# Designing a minibinder against TsaE

## The starting design

The starting design was a 91-residue, four-helix minibinder modelled against the tRNA threonylcarbamoyladenosine biosynthesis protein TsaE. All structures were computed, and every effect on binding is a judgement drawn from how a prediction model rated the interface, not a measurement.

Target sequence: MIDPARHVVATSEDMHALGVEFGSRLSAGDVVVLTGPLGAGKTTLTRGIGEGLGVRGPVQSPTFVIARTHPSLVGGPPLVHVDAYRLGDAREFDDLDLDLERSVVVVEWGRAVVATVVAEWIDIEITRPTGGSGSAEPGDVRDEDEVRDEPRVVVVSGGSSVPRG

Starting binder: MNLYDPELLDALYDALLKEVKKEGKRMLAEQKDDINERAYEKIGLSAEEMFERTARLLFPDMLRFVKENPDEISSPEDAAKKFVDFVKNER

Predicted structure:
Amino acid sequence: MIDPARHVVATSEDMHALGVEFGSRLSAGDVVVLTGPLGAGKTTLTRGIGEGLGVRGPVQSPTFVIARTHPSLVGGPPLVHVDAYRLGDAREFDDLDLDLERSVVVVEWGRAVVATVVAEWIDIEITRPTGGSGSAEPGDVRDEDEVRDEPRVVVVSGGSSVPRG
Amino acid sequence: MNLYDPELLDALYDALLKEVKKEGKRMLAEQKDDINERAYEKIGLSAEEMFERTARLLFPDMLRFVKENPDEISSPEDAAKKFVDFVKNER
């Protein structure tokens, strides 16, 4: 089980390692929703999750299809990796007929659609903590592009579609 | 690249769609399950129509990618290949 937390992640290698830790704690029936802009690290984190679960790779963004299933190499649950960005609505997501009970499901961009289908999920949001450390300084000729090392903030929380009340 | 030129924009979109189709077909062929083909049927769209939807949704992001990498892109085809590789591996 992944606990609610805020992680500051310095590099893509650290993002992958965080994913490995998450994958080692996920079980069949877990639904993970990833939100973050293109290039934030969603697929890197998911690749780590797949490694932690022990599934067959390679794990790459399913953006050019809808979903990919990665069977376990170690007798655990498969990873079902979905990109909901191009799905028109929650009905299209429901039409995938995912085996939620026997799979670990990772849904990129899935917050709106997953909320209509499952009562609870693990919600992970990846952001950049600032719009770059560089203000737009006129005299700064450095386009020093260690942008690759710009940290990300990964916030893990519980998602629920059931009103408490 | 002059991103105000309508002919260049058309060439960029056509190149993007071509690369999206290439990668989508590769992913369908690499995986032996048919989860995507069943999904397309239930949605009521062909694989080609879904690739087109993907290209339309990604095109603004590709234009931003080209703008941010002006010295590394030599043609619409080069732009599409580099952009699709970036998306596939998403950082």

The binder lay across an extended stretch of the target, from Gln60 to Thr69. Binder helices 1 and 4 surrounded target Phe64, while helix 2 ran past target Val65 to Ala67 and reached Glu92, Asp95 and Leu98. Helix 3 met target Leu38, Thr63, Ile66 and Arg86. Each trial introduced mutations into the best design so far, called the current lead.

## The Phe64 contact, the rim and the C-terminus

Trial 1, Val20→Ile in binder helix 1, matched the current lead in silico and was not kept. Both side chains rested against target Phe64, so the extra carbon seemed to fit without adding anything.

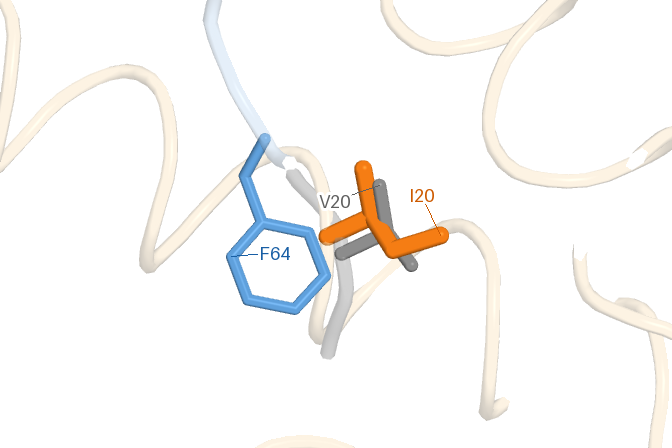
Val20→Ile beside target Phe64, with the old side chain in gray, the new one in orange and target residues in blue. Only one of the repeated predictions is pictured each time, with dashes for its possible hydrogen bonds; the discussion ignores those that don't recur across predictions.

Trial 2, Lys42→Asn in binder helix 2, also performed on a par with the current lead and was dropped. The lysine had leaned on target Asp95; the asparagine preserved that contact and hydrogen-bonded to the Asp95 backbone. The new bond may simply have offset the loss of a positive charge beside an acidic residue.

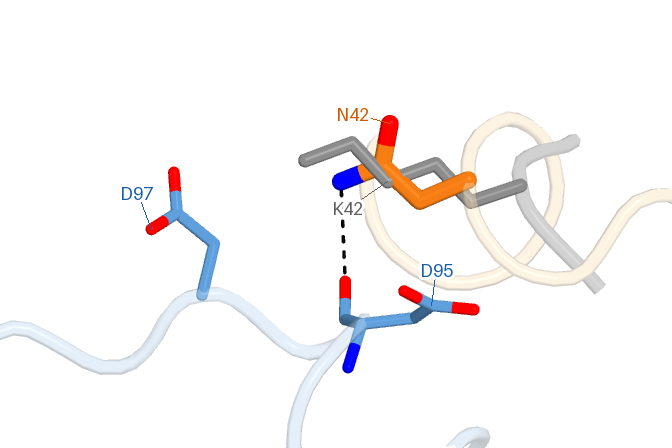
Lys42→Asn near target Asp95 and Asp97.

Trial 3, Arg91→Ala at the binder's C-terminus, outperformed the current lead in silico and replaced it. The arginine had only grazed target Gly39, whereas the alanine formed a backbone-to-backbone hydrogen bond with it. Binder Thr54 also gained a hydrogen bond to the target Thr63 backbone, and binder Asn89 one to target Gln60. Removing a long, charged side chain probably let the terminus settle against this glycine-rich loop.

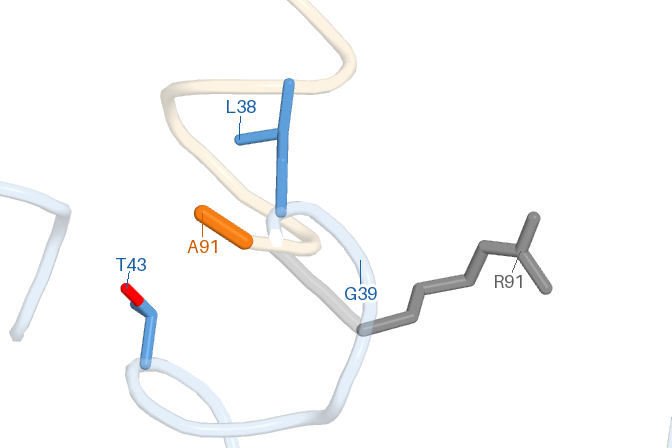
Arg91→Ala near target Leu38, Gly39 and Thr43, with the old binder superposed on the new pose.

Trial 4, Glu68→Arg in binder helix 3, left computed performance essentially unchanged and was not retained. Neither residue held a steady contact with the target, which may explain the indifference to a charge reversal.

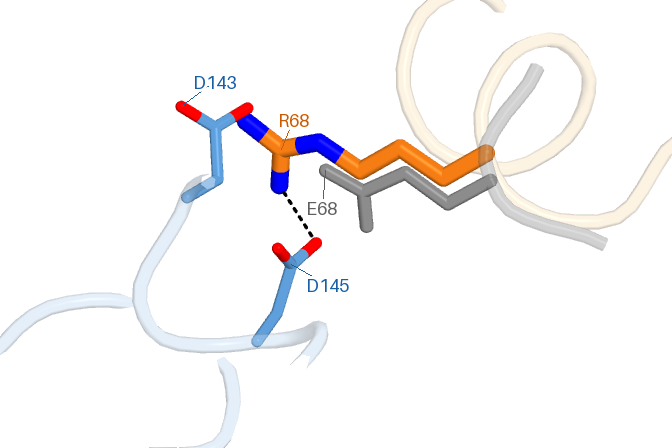
Glu68→Arg with target Asp143 and Asp145.

In trial 5, Ala91→Asn came out level with the current lead, so alanine stayed. The asparagine merely brushed target Gly39, Ala40 and Gly41, and the backbone hydrogen bonds to target Gly39 and Thr63 disappeared. Evidently neither bond was essential to the gain in trial 3.

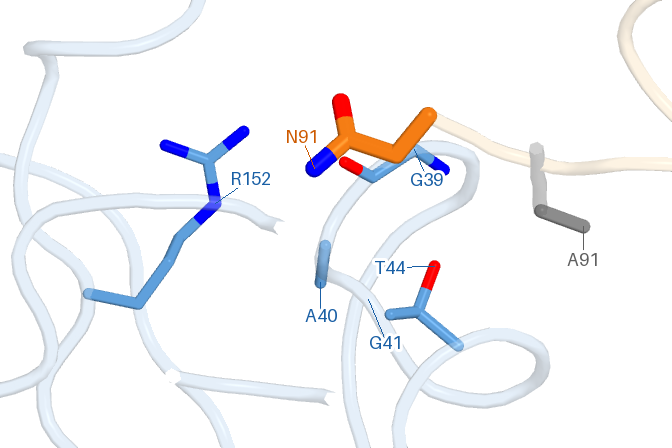
Ala91→Asn near target Gly39, Ala40 and Gly41, with the old binder overlaid on the new pose.

## The strand from Ala67 to Thr69

Trial 6, Asn36→Trp in binder helix 2, underperformed by a wide margin in silico and was discarded. The asparagine had touched target Val65 and hydrogen-bonded to the backbone of Ile66 and Ala67. Tryptophan lay against target Ala67 and Arg68 without those bonds, and binder Asp33 lost its hydrogen bond to target Thr69. New contacts with target Leu96 and Phe64 did not compensate. An exposed backbone offers polar groups that a small amide can pair with, which a bulky ring probably could not reproduce.

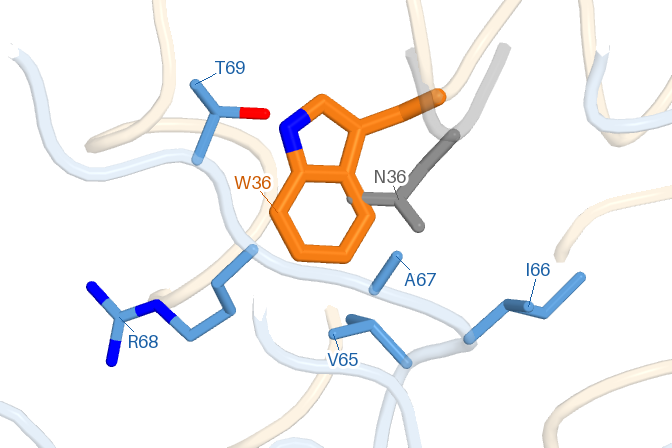
Asn36→Trp along target Val65 to Thr69.

Trial 7, Gln31→Phe in the loop before binder helix 2, likewise underperformed heavily and was rejected. The glutamine had lightly touched target Arg68 and Thr69, while the phenylalanine pressed against Pro58 and Arg68. Binder Asp34 gained salt bridges to target Arg56 and Arg68 and a backbone bond to Thr69. However, the binder's Glu30 lost its salt bridge to target Arg68, Asp33 its bond to Thr69, and Asn36 its contact with Val65. The ring appears to have forced an unfavorable rearrangement of this polar network.

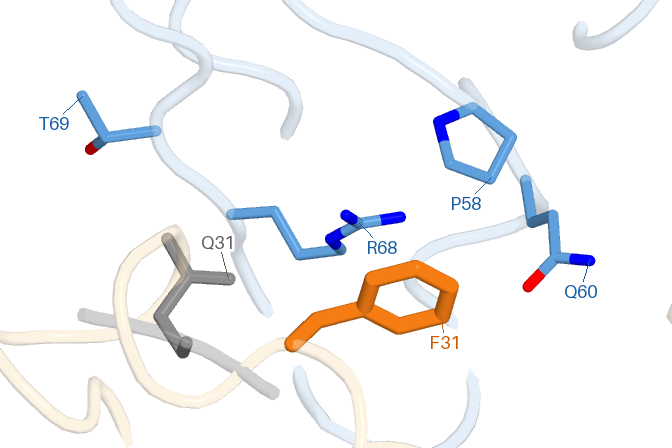
Gln31→Phe near target Pro58, Arg68 and Thr69.

## Across the binding face

Trial 8, Glu23→Asp + Glu30→Lys + Phe51→Leu + Val84→Thr, underperformed in silico and was set aside. Binder positions 23 and 84 still contacted target Phe64, and position 51 still skimmed it. Lys30 made no steady contact where glutamate had paired with target Arg68, and binder Thr54 lost its bond to the target Thr63 backbone. The broken salt bridge is a plausible cause, as is a more polar neighbor for Phe64, but neither was tested alone.

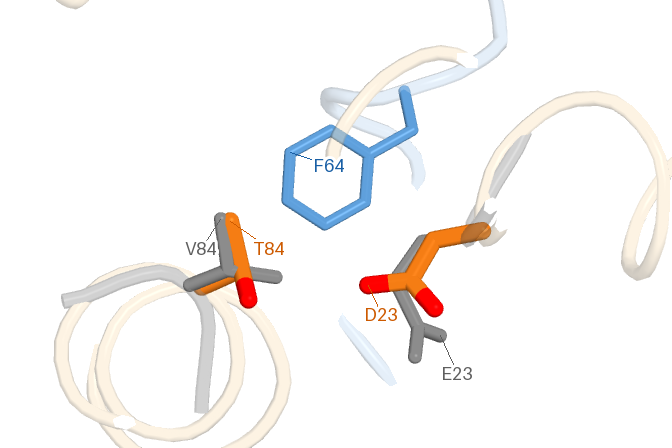
Glu23→Asp and Val84→Thr around target Phe64.

Trial 9, Ile35→Arg + Ala39→Phe + Glu68→Arg + Ala91→Asn, outperformed the current lead in silico, and all four mutations were carried forward. Binder Ile35 had rested on target Ala67; arginine instead hydrogen-bonded to Thr69 and the Leu96 backbone while lying along Leu96 and Leu98. Where binder Ala39 had scarcely reached target Ile66 and Leu96, phenylalanine contacted both, plus Leu87, Glu92 and Asp95. Binder Arg68 again lacked a steady partner.

Binder Asn91 now exchanged the Gly39 bond for contact with target Leu38 and hydrogen bonds to Lys42 and Glu108. Elsewhere, binder Asn36 lost its bond to the target Ile66 backbone but kept the one to Ala67. Because the mutations at 68 and 91 had been neutral singly, the helix 2 pair is the likelier source of the gain, although the mutations may have acted together.

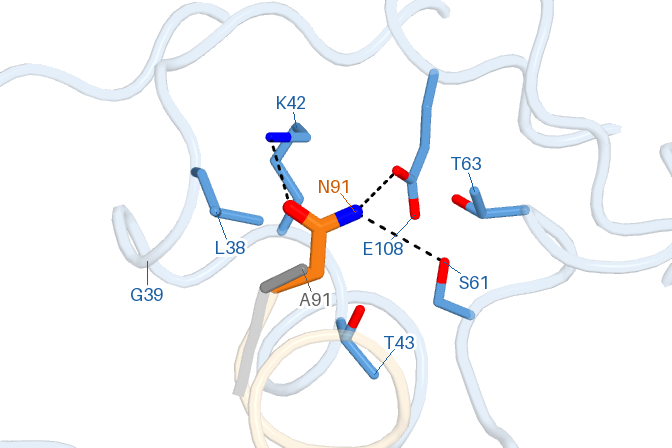
Ala91→Asn near target Leu38, Gly39, Lys42 and Glu108.

Trial 10, Met27→Arg + Asn36→Val + Lys88→Glu + Asn91→Arg, underperformed severely and was not adopted. Binder Arg27 gave up methionine's contact with target Phe64 and brought a positive charge close to target Arg68. Binder Val36 could not hydrogen-bond to the target Ala67 backbone, and Glu88 lost the backbone pairing with target Ser61. Binder Arg91 traded its bonds to target Lys42 and Glu108 for a backbone bond to Gly41, and approached another positive charge, target Arg148. Any of these changes could have contributed.

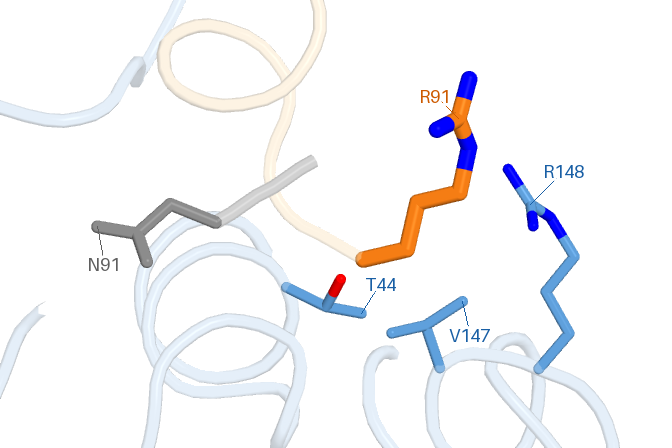
Asn91→Arg near target Thr44, Val147 and Arg148, with the old binder superposed on the new pose.

## The patches around Arg56, Leu96 and Tyr85

With Lys32→Arg in the binder loop, trial 11 was comparable to the current lead and was not kept. Both residues placed a positive charge near target Arg56, so the electrostatics changed little.

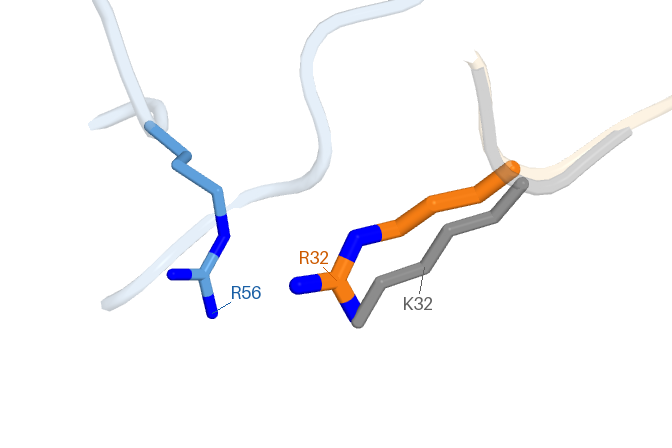
Lys32→Arg beside target Arg56.

Trial 12, Phe39→Val in binder helix 2, matched the current lead in silico, and phenylalanine remained. Valine no longer reached target Leu87 or Glu92 but still met Ile66, Asp95 and Leu96, while binder Tyr40 regained contact with Ile66. A modest hydrophobic side chain therefore seemed sufficient here.

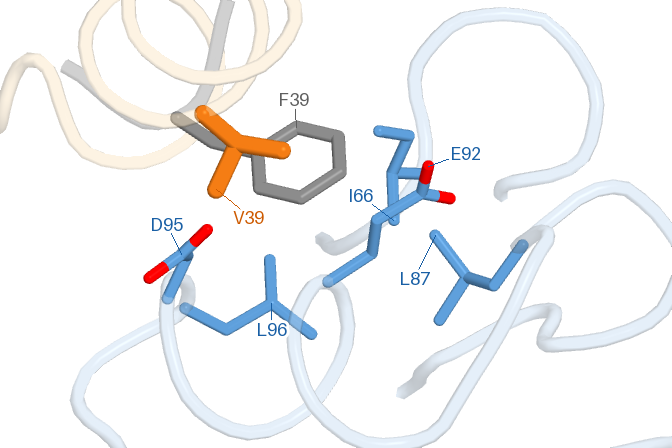
Phe39→Val among target Ile66, Leu87, Glu92, Asp95 and Leu96.

In trial 13, Leu57→Tyr in binder helix 3 outperformed the current lead in silico and was adopted. Leucine had contacted target Arg86; tyrosine kept that contact and extended to Tyr85. A flat aromatic ring is well suited to lying against both an arginine and another ring, and the broader contact probably accounts for the gain.

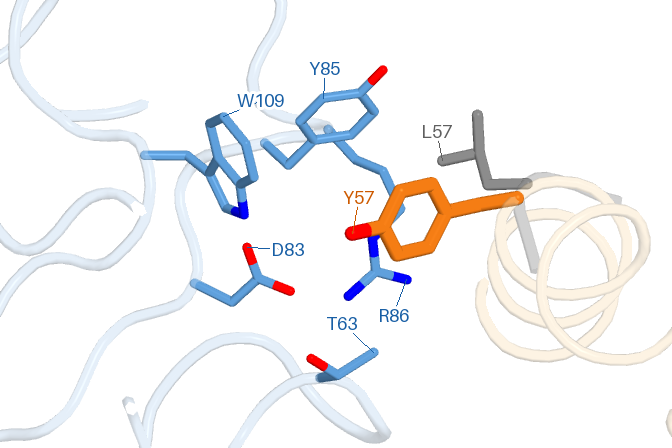
Leu57→Tyr beside target Tyr85 and Arg86.

## Helix 2 and the loop from Gln60 to Phe64

Trial 14, Arg35→Lys + Asn36→His + Arg38→Tyr + Asn89→Tyr, underperformed substantially, with a shifted pose, and was discarded. Binder Lys35 retained none of the arginine's contacts, and His36 only grazed target Thr69, abandoning Val65 and Ala67. Binder position 38 lost a faint contact with target Asp97, while Tyr89 lacked the asparagine's hydrogen bonds to target Arg47 and Gln60. Losing polar anchors at both ends of the interface may have let the binder slide, though no single mutation can be blamed.

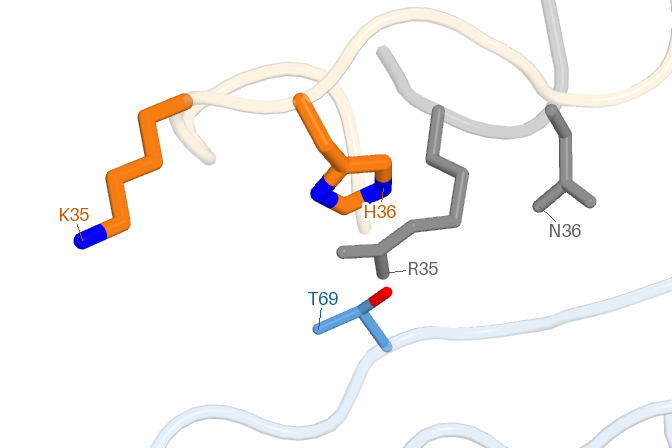
Arg35→Lys and Asn36→His near target Thr69, with the old binder overlaid on the new pose.

Trial 15, Lys88→Gln in binder helix 4, underperformed in silico, so lysine stayed. Glutamine preserved the contacts with target Gln60 and Phe64 and the backbone bond to Ser61, and binder Arg53 even gained a salt bridge to target Glu92. The contacts do not explain the decline.

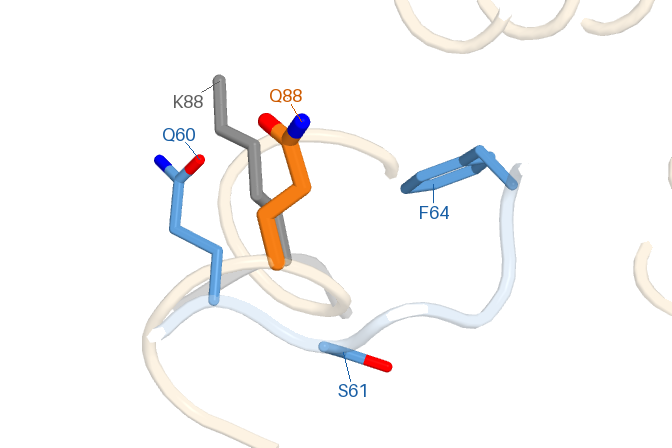
Lys88→Gln near target Gln60, Ser61 and Phe64.

Trial 16, Arg35→Gly in binder helix 2, also underperformed the current lead and was rejected. Glycine kept none of the interactions with target Thr69, Leu96 and Leu98. Binder Asn36 picked up contacts with Thr69 and Asp34 paired with target Arg56, but binder Gln31 lost its bond to the Thr69 backbone. The result suggests that the arginine contributed directly, although glycine may also have loosened the helix.

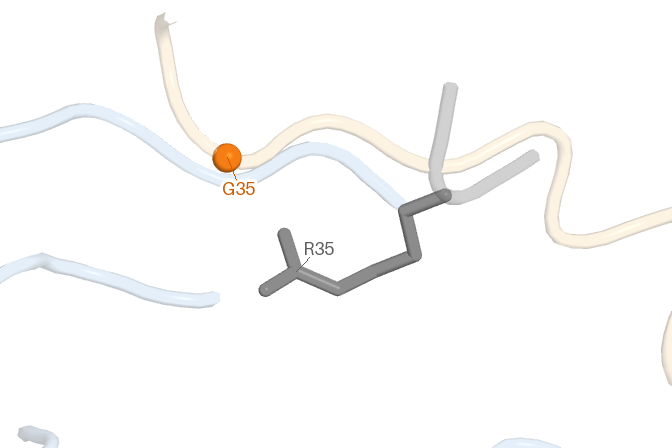
Arg35→Gly with the old binder superposed on the new pose and no target residue near enough to be drawn.

In trial 17, Leu58→Phe in binder helix 3 underperformed in silico and was not kept. Both residues sat against target Thr63, and the binder's Tyr40 and Thr54 gained contacts with target Val65 and Phe64, respectively. The ring may have crowded the site, but the contacts show no clear cause.

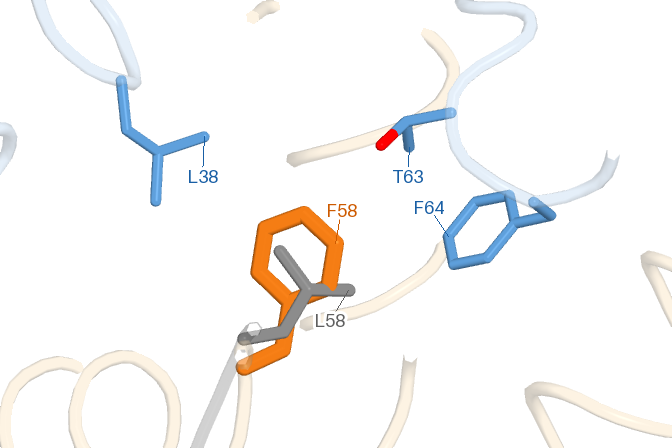
Leu58→Phe near target Leu38, Thr63 and Phe64.

## The complete interface

The best design was that of trial 13, carrying Ile35→Arg + Ala39→Phe + Leu57→Tyr + Glu68→Arg + Arg91→Asn relative to the start. It far outperformed the starting design in silico, and its interface was predicted with confidence.

Final binder: MNLYDPELLDALYDALLKEVKKEGKRMLAEQKDDRNERFYEKIGLSAEEMFERTARYLFPDMLRFVKRNPDEISSPEDAAKKFVDFVKNEN

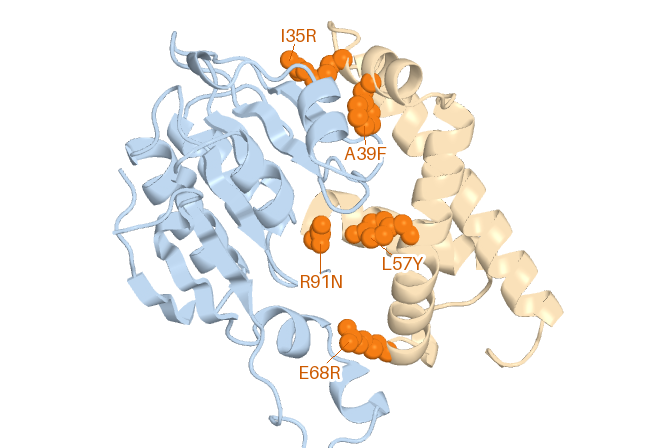
The final complex, with the target in pale blue, the binder in pale orange and side chains that differ from the start as orange spheres.

## What TsaE asks of a binder

The predictions favor a binder that combines hydrophobic cover with precise hydrogen bonding. Target Phe64 was enclosed by binder Val20, Met27, Val84 and Val87, with isoleucine equally acceptable at 20. Along the adjoining strand, the models favor a small amide at binder position 36 to pair with the target backbone, and arginine at 35 to span target Thr69, Leu96 and Leu98. They are also consistent with keeping Gln31 and an acidic residue at 30 opposite target Arg68.

At binder position 39, either valine or phenylalanine suited the patch formed by target Ile66 and Leu96. Tyrosine was preferred to leucine at 57, against target Tyr85 and Arg86, while leucine at 58 and lysine at 88 were best left in place. The C-terminus did better with alanine or asparagine than with arginine beside the target's glycine-rich loop. Binder positions 32, 42 and 68 tolerated the substitutions tried.

The predictions argue most strongly against bulky rings at binder positions 31 and 36, and also against glycine at 35 and phenylalanine at 58. Positive charges at 27 and 30, facing target Arg68, are suspect, although they were tested only alongside other mutations.